Antibody Fv design against a sigma-70 region 4 domain protein from Weissella

This site asks a binder to handle charged, polar and nonpolar surfaces side by side. Lysines project from one helix, a hydrophobic patch lies nearby beside an aspartate, and a polar loop offers asparagine and threonine side chains. Any charged or polar group covered here must give up its water, so the problem is to fit the surface while supplying suitable partners. The target is an RNA polymerase sigma-70 region 4 domain-containing protein from Weissella, and the sequence may represent only one domain of it.

Target: MAISKIFYEYFSGRYSINLKLCDITLNRLNISDATASVYNELKELINRQSETIETTLKVFPKDNQDIITKSYGKDKLTADALAKMYNTTPNHINKVRQKFTQSYKKNGGDVTSHHDILAKLH

Starting Fv: VH: EVQLVESGGGLVQPGGSLRLSCAASGFYIEFYDMHWVRQAPGKGLEWVASIDPWDGDTSYADSVKGRFTISADTSKNTAYLQMNSLRAEDTAVYYCARDSRRSLDYWGQGTLVTVSS VL: DIQMTQSPSSLSASVGDRVTITCRASQSIGNFLAWYQQKPGKAPKLLIYSASRLESGVPSRFSGSRSGTDFTLTISSLQPEDFATYYCQQSYSTPWTFGQGTKVEIK

Predicted starting complex, target first:
């Protein structure tokens, strides 16, 4: 799974939605221990990934934080569009993205797929 | 506070070597390209070299290719310029500068290199 | 290599004068043009980046503009602290290159 999918889902707001869905599911009457275990594992994964993203992001310069947020936000702004916005080149934008990806890994960023966690339900 | 402090300049014979250092504070050099720019006495500015300290990507002016090497140590937050096979025309004040938005927003005060017999 | 031709090489002006310095690129460089001020014995100081954007802390009497490959630095009302040498610089491609400089002197 590409690490960029994790960033897209985080910065587009999908992780906030997924946490709410976990809480709804965990509050169901008669939820099985097995199902509750899977959704608690998913909730913990979302929280770990989110914390590592935010920890990684805040040490970057402000312009780079904005580039990263807009790269993976709902509009999925292209390197060309961001280069115009920040008076730079698409290559520089791609380097900022690469620096963020490598920093996430170096900070121990979890790359586990949410789909792989949910696949345990059968 | 952003600061850049050059050191290592001095008097050297032609054919000699010097290593310049640029110690940075108030920011992490791994997020900014770092440049050396020189100015011969009474002359204009001449770009010398640049490095991205994150991946080691470098560029050089033709006048220094093969003789000068720019490098960086992100753990020391310091950039370097190794100058070999020095010539009289290399005599200048050497500035290091930080690249932001493809412009040099902070400069050190410079270090003088004199190449003379 | 991209050559930057700066003019005039020097000018004399009085406090309060409007001063205009021009810089021409030998090829298209888009907005990858900066202006620097340098006083004797000091490092250059960034004034304008991206052809027309004012660097933080720089007085608003400084402005930059572009028409094609022609770039202009304007000082709307010259102050005593503005007597200095000014350089343009392209950052479109390496090697980055500077104009020859314009010395602004007291008339």
């Amino acid at each position: 799974m590409a690490i960029s999918k994790i960033f897209y889902e985080y910065f587009s707001g999908r992780y906030s939605i997924n946490l709410k869905l976990c809480d709804i599911t965990l509050n169901r009457l008669n939820i099985s221990d097995a199902t509750a275990s899977v959704y608690n594992e998913l909730k913990e994964l979302i929280n770990r990934q989110s914390e590592t993203i935010e920890t990684t992001l805040k040490v970057f310069p402000k312009d780079n934080q904005d580039i990263i947020t807009k790269s993976y936000g709902k509009d999925k702004l292209t390197a060309d569009a961001l280069a115009k916005m920040y008076n730079t080149t698409p290559n520089h934008i791609n380097k900022v993205r690469q620096k963020f990806t490598q920093s996430y890994k170096k900070n121990g960023g979890d790359v586990t797929s949410h789909h792989d966690i949910l696949a345990k339900l059968h | 506070e952003v600061q850049l402090v050059e050191s290592g300049g001095g008097l050297v014979q032609p054919g000699g070597s010097l290593r310049l250092s640029c110690a940075a504070s108030g920011f992490y050099i791994e997020f900014y390209d770092m440049h050396w720019v020189r100015q011969a006495p009474g002359k204009g500015l001449e770009w010398v070299a640049s490095i991205d300290p994150w991946d080691g990507d470098t560029s050089y002016a033709d006048s220094v290719k093969g003789r000068f090497t720019i490098s960086a140590d992100t753990s020391k937050n310091t950039a370097y310029l190794q100058m070999n096979s020095l010539r009289a025309e290399d005599t200048a004040v050497y500035y290091c500068a930080r690249d932001s938005r493809r412009s040099l927003d902070y400069w050190g005060q410079g270090t003088l290199v004199t190449v003379s017999s | 290599d991209i050559q930057m031709t700066q003019s005039p090489s020097s000018l004399s002006a009085s406090v309060g004068d409007r001063v205009t310095i021009t810089c021409r690129a030998s090829q298209s460089i888009g907005n990858f043009l900066a202006w620097y001020q340098q006083k004797p014995g000091k490092a250059p100081k960034l004034l304008i980046y991206s052809a027309s954007r004012l660097e933080s802390g720089v007085p608003s009497r400084f402005s930059g503009s572009r028409s094609g490959t022609d770039f202009t630095l304007t000082i709307s009302s010259l102050q005593p602290e503005d007597f200095a040498t000014y350089y343009c610089q392209q950052s479109y491609s390496t090697p980055w290159t500077f104009g020859q400089g314009t010395k602004v002197e007291i008339k």

All structures and binding outcomes described here come from computation, not from experiment. Binder residues are marked HC (heavy chain) or LC (light chain), unmarked residues belong to the target, and numbering runs sequentially along each chain. Each variant is compared with the template, meaning the best design up to that point.

In the starting model, HC CDR-H2 faces the helix bearing K95, Q98, K99 and Q102, while HC CDR-H1 covers V59, F60 and P61. HC CDR-H3 reaches D63 and T88, and the LC meets the loop around N87.

Variant 1. HC D55->G removes a CDR-H2 carboxylate that forms a salt bridge with target K95. Predicted affinity decreases sharply, and the template stays. The variant has no reliable docked position, so its contacts cannot be read. The lost charge pair is a likely cause, though glycine may also loosen the loop that presents HC W54.

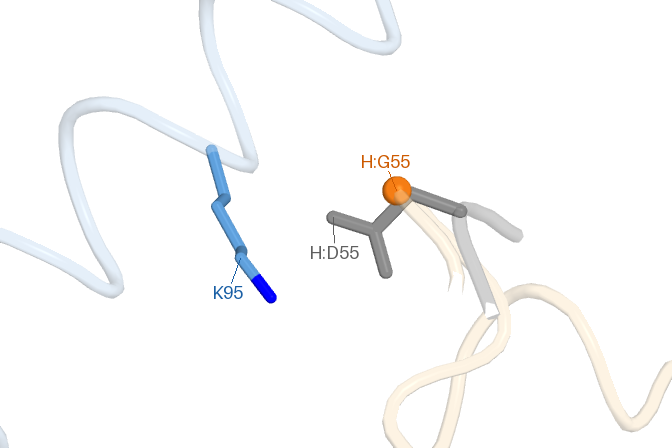
HC D55->G is laid onto the template's pose near target K95, with the old side chain in gray, the new residue in orange and the target in blue. These views use one predicted model apiece and draw its polar contacts as dashes; some don't hold up in repeat predictions, and the text doesn't count them.

Variant 2. HC Y32->D replaces a CDR-H1 ring that rests against target P61. The mutation is expected to hurt badly and is dropped. The model cannot place this antibody with confidence. Aromatic faces pack well against proline, whereas a short carboxylate would probably leave P61 uncovered and be poorly hydrated beside it.

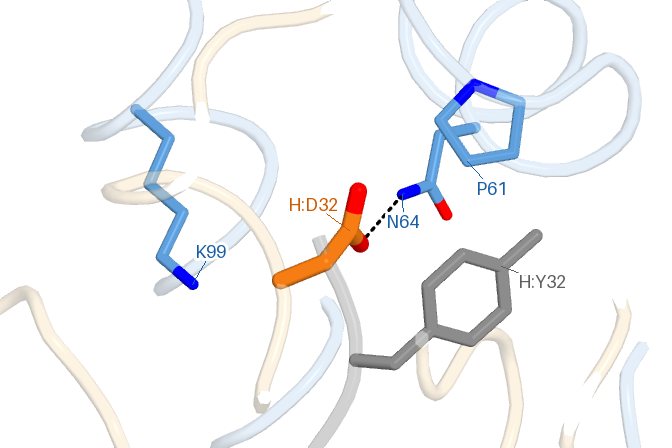
HC Y32->D is shown with target P61, N64 and K99.

Variant 3. LC E55->Q neutralizes a CDR-L2 residue that has no stable contact with the target. Predicted affinity is essentially unchanged, so the template keeps glutamate. The glutamine also stays clear of the target, which suggests that this charge is too remote to matter much.

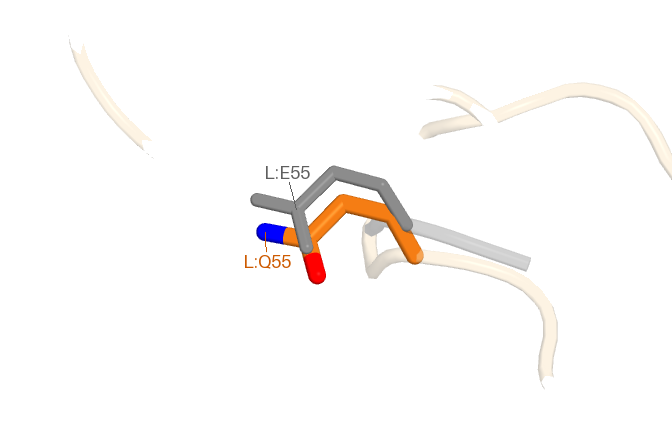
LC E55->Q is shown, with no target residue near enough to draw.

Variant 4. HC W54->E exchanges the CDR-H2 indole lying across target Q98, K99 and Q102 for an acid. This variant comes out far behind in the prediction and is set aside. No dependable pose emerges. Although glutamate could in principle pair with a lysine, this spot seems to need a broad surface against the methylene groups of the target's long side chains.

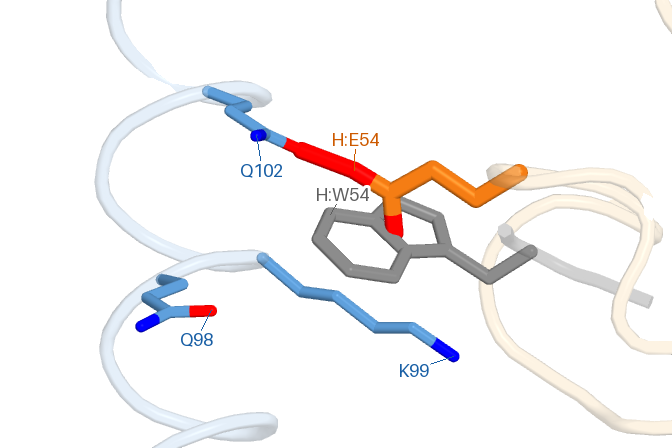
HC W54->E is shown with target Q98, K99 and Q102.

Variant 5. HC R102->T shortens a CDR-H3 side chain that packs against target T88. The result is a large decrease in predicted affinity, and the template is retained. The binding pose becomes uncertain. Threonine may be too short to reach T88, and its loss of charge or its branching near the backbone could also disturb the loop.

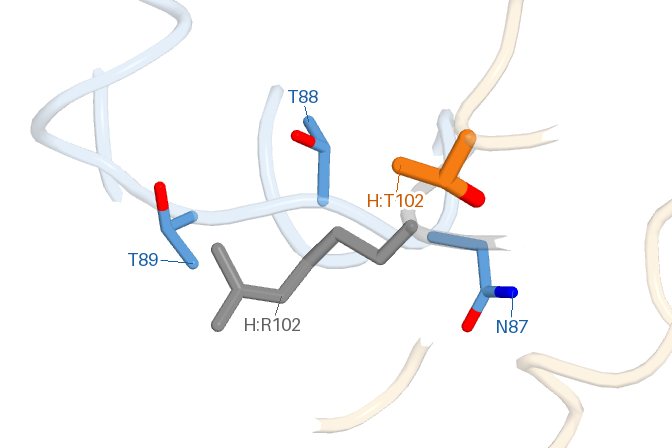
HC R102->T is shown with target N87, T88 and T89.

Variant 6. HC F31->E puts a charge in place of the CDR-H1 ring that covers target V59, F60 and P61. It is expected to hurt severely and is not kept. The prediction settles on no trustworthy arrangement of the complex. A carboxylate against this hydrophobic patch would probably lose water without recovering the packing that phenylalanine supplies.

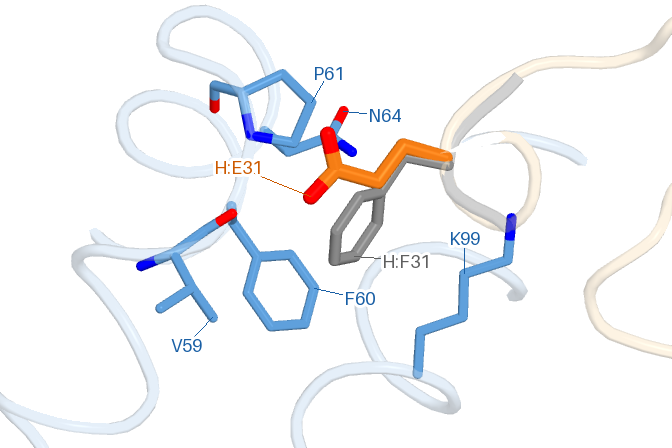
HC F31->E is laid onto the template's pose near target V59, F60, P61, N64 and K99.

Variant 7. HC R102->K changes the residue against target T88 from a guanidinium-tipped chain to an amine-tipped one. Predicted affinity increases, and this variant becomes the template. Lysine still packs on T88, and elsewhere HC W54 gains a hydrogen bond to Q102. Unlike threonine, lysine preserves reach and positive charge, and its slimmer tip may let the interface settle more closely than arginine allows.

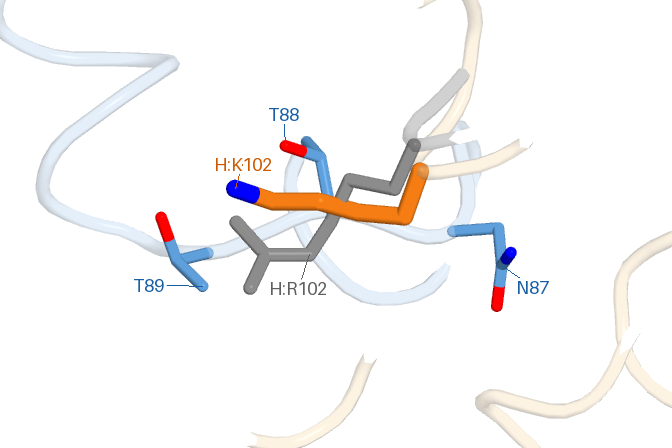
HC R102->K is shown with target N87, T88 and T89.

Variant 8. LC Y92->S trims a CDR-L3 ring that makes no persistent target contact. The variant comes out ahead in the prediction and is carried forward along with HC K102. Serine makes no steady contact either, so the contacts do not explain the gain. An indirect effect on neighboring binder loops is possible.

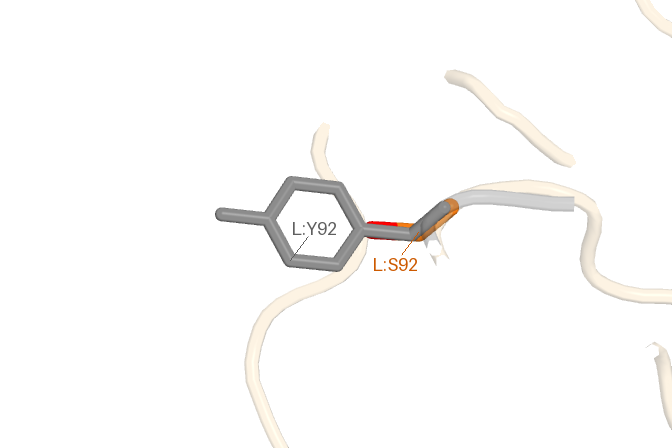
LC Y92->S is shown, with no target residue within drawing range.

Variant 9. HC K102->F substitutes an aromatic ring for the lysine on target T88. Predicted affinity falls steeply, and lysine stays. The ring packs on T88 and also reaches target H92, but hydrogen bonds disappear elsewhere: HC E30 to K99, HC W54 to Q102, and the backbone bond between HC R101 and N87. A rigid, bulky group apparently shifts the wider interface. Together with the threonine result, this points to a preference for a long, flexible, positive side chain.

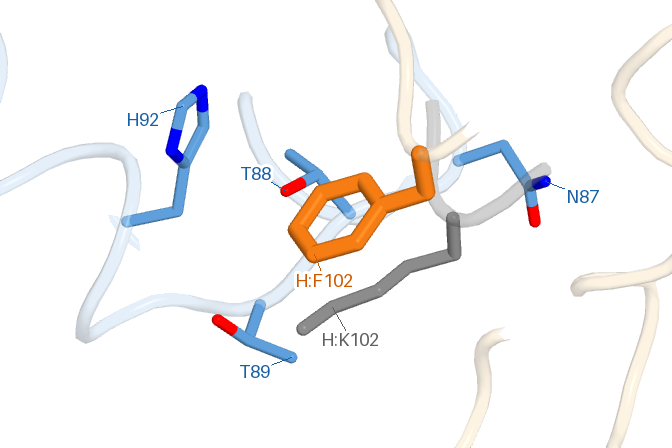
HC K102->F is shown with target N87, T88, T89 and H92.

Variant 10. LC S50->G removes a CDR-L2 side chain that both hydrogen-bonds to target N87 and packs against it. The mutation is expected to help, and it joins HC K102 and LC S92 in the template. Glycine only grazes N87, but the neighboring framework residue LC Y49 now packs against that asparagine. Making room for the ring appears to be worth more than the serine's hydrogen bond, which may have offered little advantage over bonding to water.

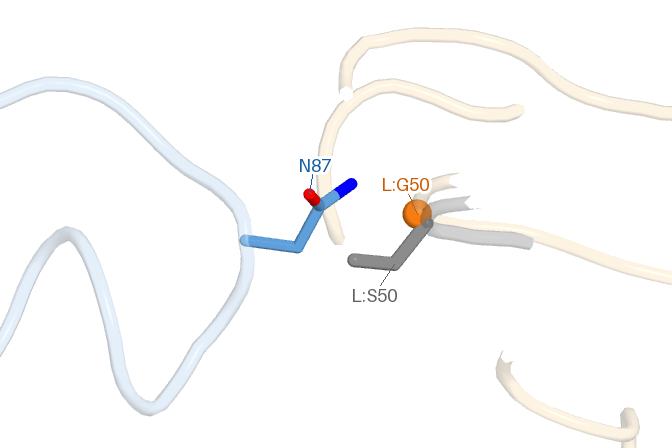
LC S50->G is shown with target N87.

Variant 11. HC E30->Y alters a CDR-H1 residue whose link to target K99 is a backbone hydrogen bond. It comes out about level in the prediction, leaving the template as it is. Tyrosine packs on K99 and hydrogen-bonds to Q102, while HC W54 picks up contact with K95. These additions may simply offset the loss of an acid near the target's lysines.

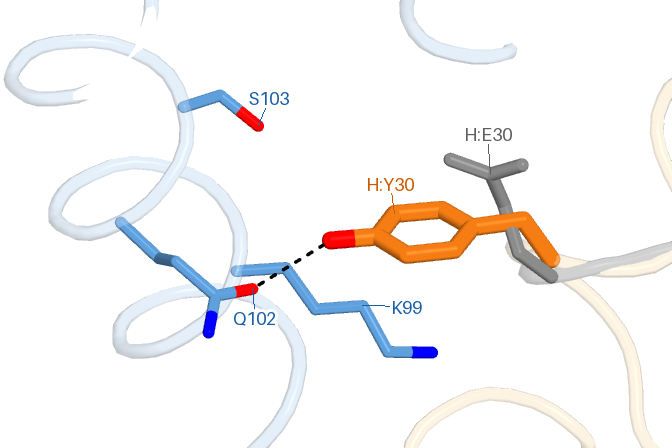
HC E30->Y is shown with target K99, Q102 and S103.

Variant 12. LC R53->Y replaces a CDR-L2 arginine that hydrogen-bonds to the backbone of target K84 and M85. Predicted affinity barely moves, and arginine remains. Tyrosine finds no lasting contact with the target. The arginine's bonds therefore seem to contribute little net energy, perhaps because water can satisfy the same backbone groups.

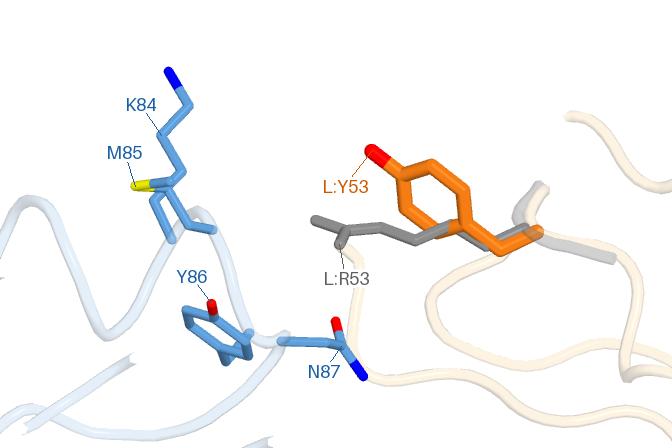
LC R53->Y is shown with target K84, M85, Y86 and N87.

Variant 13. HC D57->W swaps another CDR-H2 salt-bridge partner of target K95 for a large aromatic. This is expected neither to help nor to hurt, and it is not adopted. Tryptophan makes only glancing contact with K95. With HC D52 and HC D55 still available to the lysine, this acid is probably redundant, so charge pairs to the same target residue need not be equally valuable.

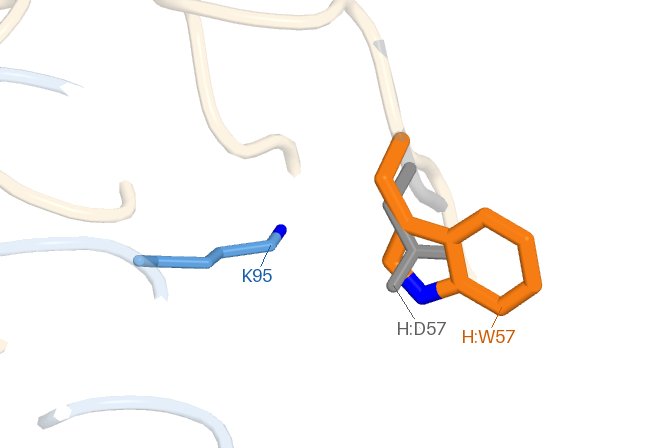
HC D57->W is shown with target K95.

Variant 14. LC N31->I makes a polar CDR-L1 residue hydrophobic at a position that just brushes target N87. The variant lands far behind in the prediction and is discarded. Isoleucine touches N87 just as lightly, and the contacts leave the size of the loss unexplained. A branched nonpolar side chain might suit this polar edge poorly or distort the loop holding LC F32, which packs on N87 and T88.

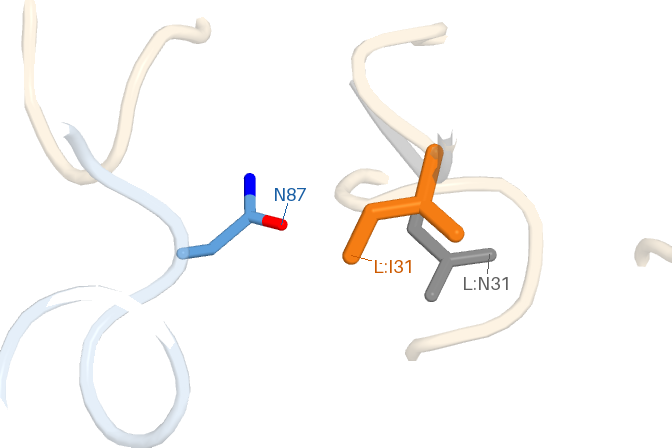
LC N31->I is shown with target N87.

Variant 15. HC Y28->L replaces a CDR-H1 ring that is in marginal contact with target V59. Predicted affinity holds roughly steady, so the template is unchanged. Leucine has no consistent target contact, suggesting that this position lies outside the important part of the hydrophobic patch.

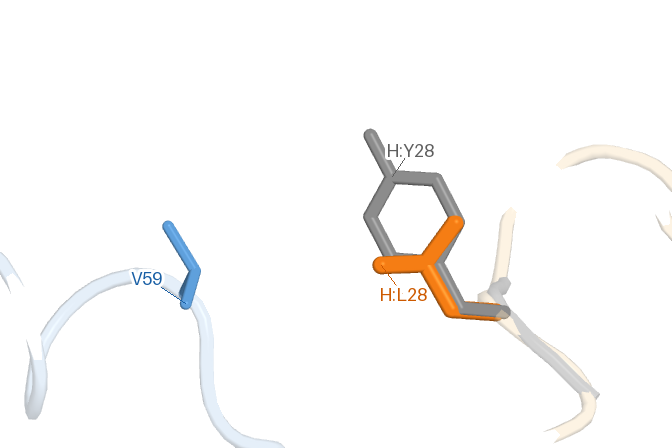
HC Y28->L is shown with target V59.

Variant 16. HC F31->R places a long, positive side chain where the ring covers target V59, F60 and P61. A large drop in predicted affinity follows, and phenylalanine is kept. Arginine still packs on F60 and P61 but no longer on V59. The HC E30 backbone bond to K99, the HC W54 bond to Q102 and the packing of HC R101 on Y86 are also lost. Since charges of both signs fare poorly here, the patch most likely needs a nonpolar face, which may also help align the rest of the interface.

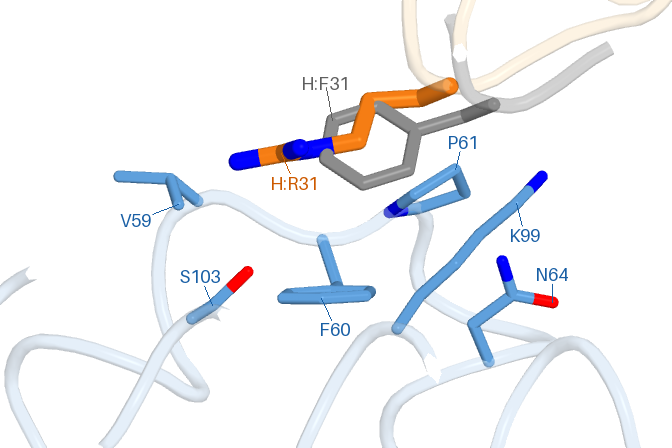
HC F31->R is shown with target V59, F60, P61, N64, K99 and S103.

Variant 17. HC D52->L turns a CDR-H2 acid that pairs with target K95 into a hydrophobic residue. Predicted affinity decreases, and the template stands. Leucine makes no stable target contact, and HC W54 loses both its packing on Q98 and its hydrogen bond to Q102. HC E30 trades its backbone bond to K99 for a salt bridge, which evidently does not compensate. The aspartate may serve both to balance the lysine and to keep the tryptophan seated.

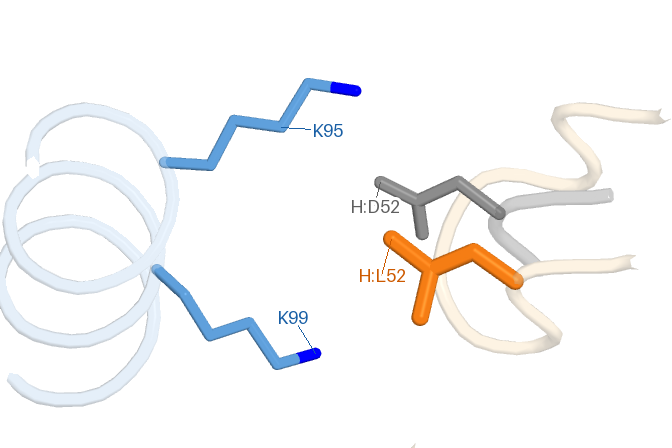
HC D52->L is shown with target K95 and K99.

The best design overall is the template established at variant 10, carrying HC R102->K + LC Y92->S + LC S50->G. It comes out far ahead of the starting Fv in the prediction, and its interface is modelled with confidence.

Final Fv: VH: EVQLVESGGGLVQPGGSLRLSCAASGFYIEFYDMHWVRQAPGKGLEWVASIDPWDGDTSYADSVKGRFTISADTSKNTAYLQMNSLRAEDTAVYYCARDSRKSLDYWGQGTLVTVSS VL: DIQMTQSPSSLSASVGDRVTITCRASQSIGNFLAWYQQKPGKAPKLLIYGASRLESGVPSRFSGSRSGTDFTLTISSLQPEDFATYYCQQSSSTPWTFGQGTKVEIK

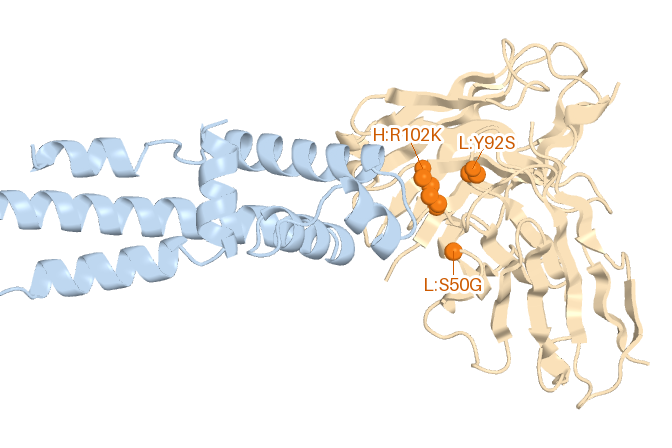
The final complex shows the target in pale blue and the binder in pale orange, with side chains that differ from the start as orange spheres.

For this target, the predictions favor aromatic cover with well-placed charges. HC F31 and HC Y32 supply rings for the V59, F60 and P61 patch, and HC W54 spreads across Q98, K99 and Q102. Target K95 is best met by keeping the acids at HC D52 and HC D55. Against T88, the preferred residue at HC 102 is long, flexible and positive, with lysine ahead of arginine. HC R101, which pairs with D63 and contacts Y86 and N87, and LC F32 also sit in the final interface, although neither is tested by mutation.

Around N87, the predictions favor glycine at LC 50, with LC Y49 packing on the target, and asparagine over isoleucine at LC 31. Serine is preferred to tyrosine at LC 92 for reasons that remain unclear. HC 28, HC 30, HC 57, LC 53 and LC 55 each tolerate the one substitution tried. The changes to avoid are charged replacements for HC F31, acids in place of HC Y32 or HC W54, loss of HC D52 or HC D55, and short branched or rigid aromatic residues at HC 102. Added contacts alone do not ensure higher predicted affinity, particularly when they come at the expense of hydrogen bonds elsewhere in the site.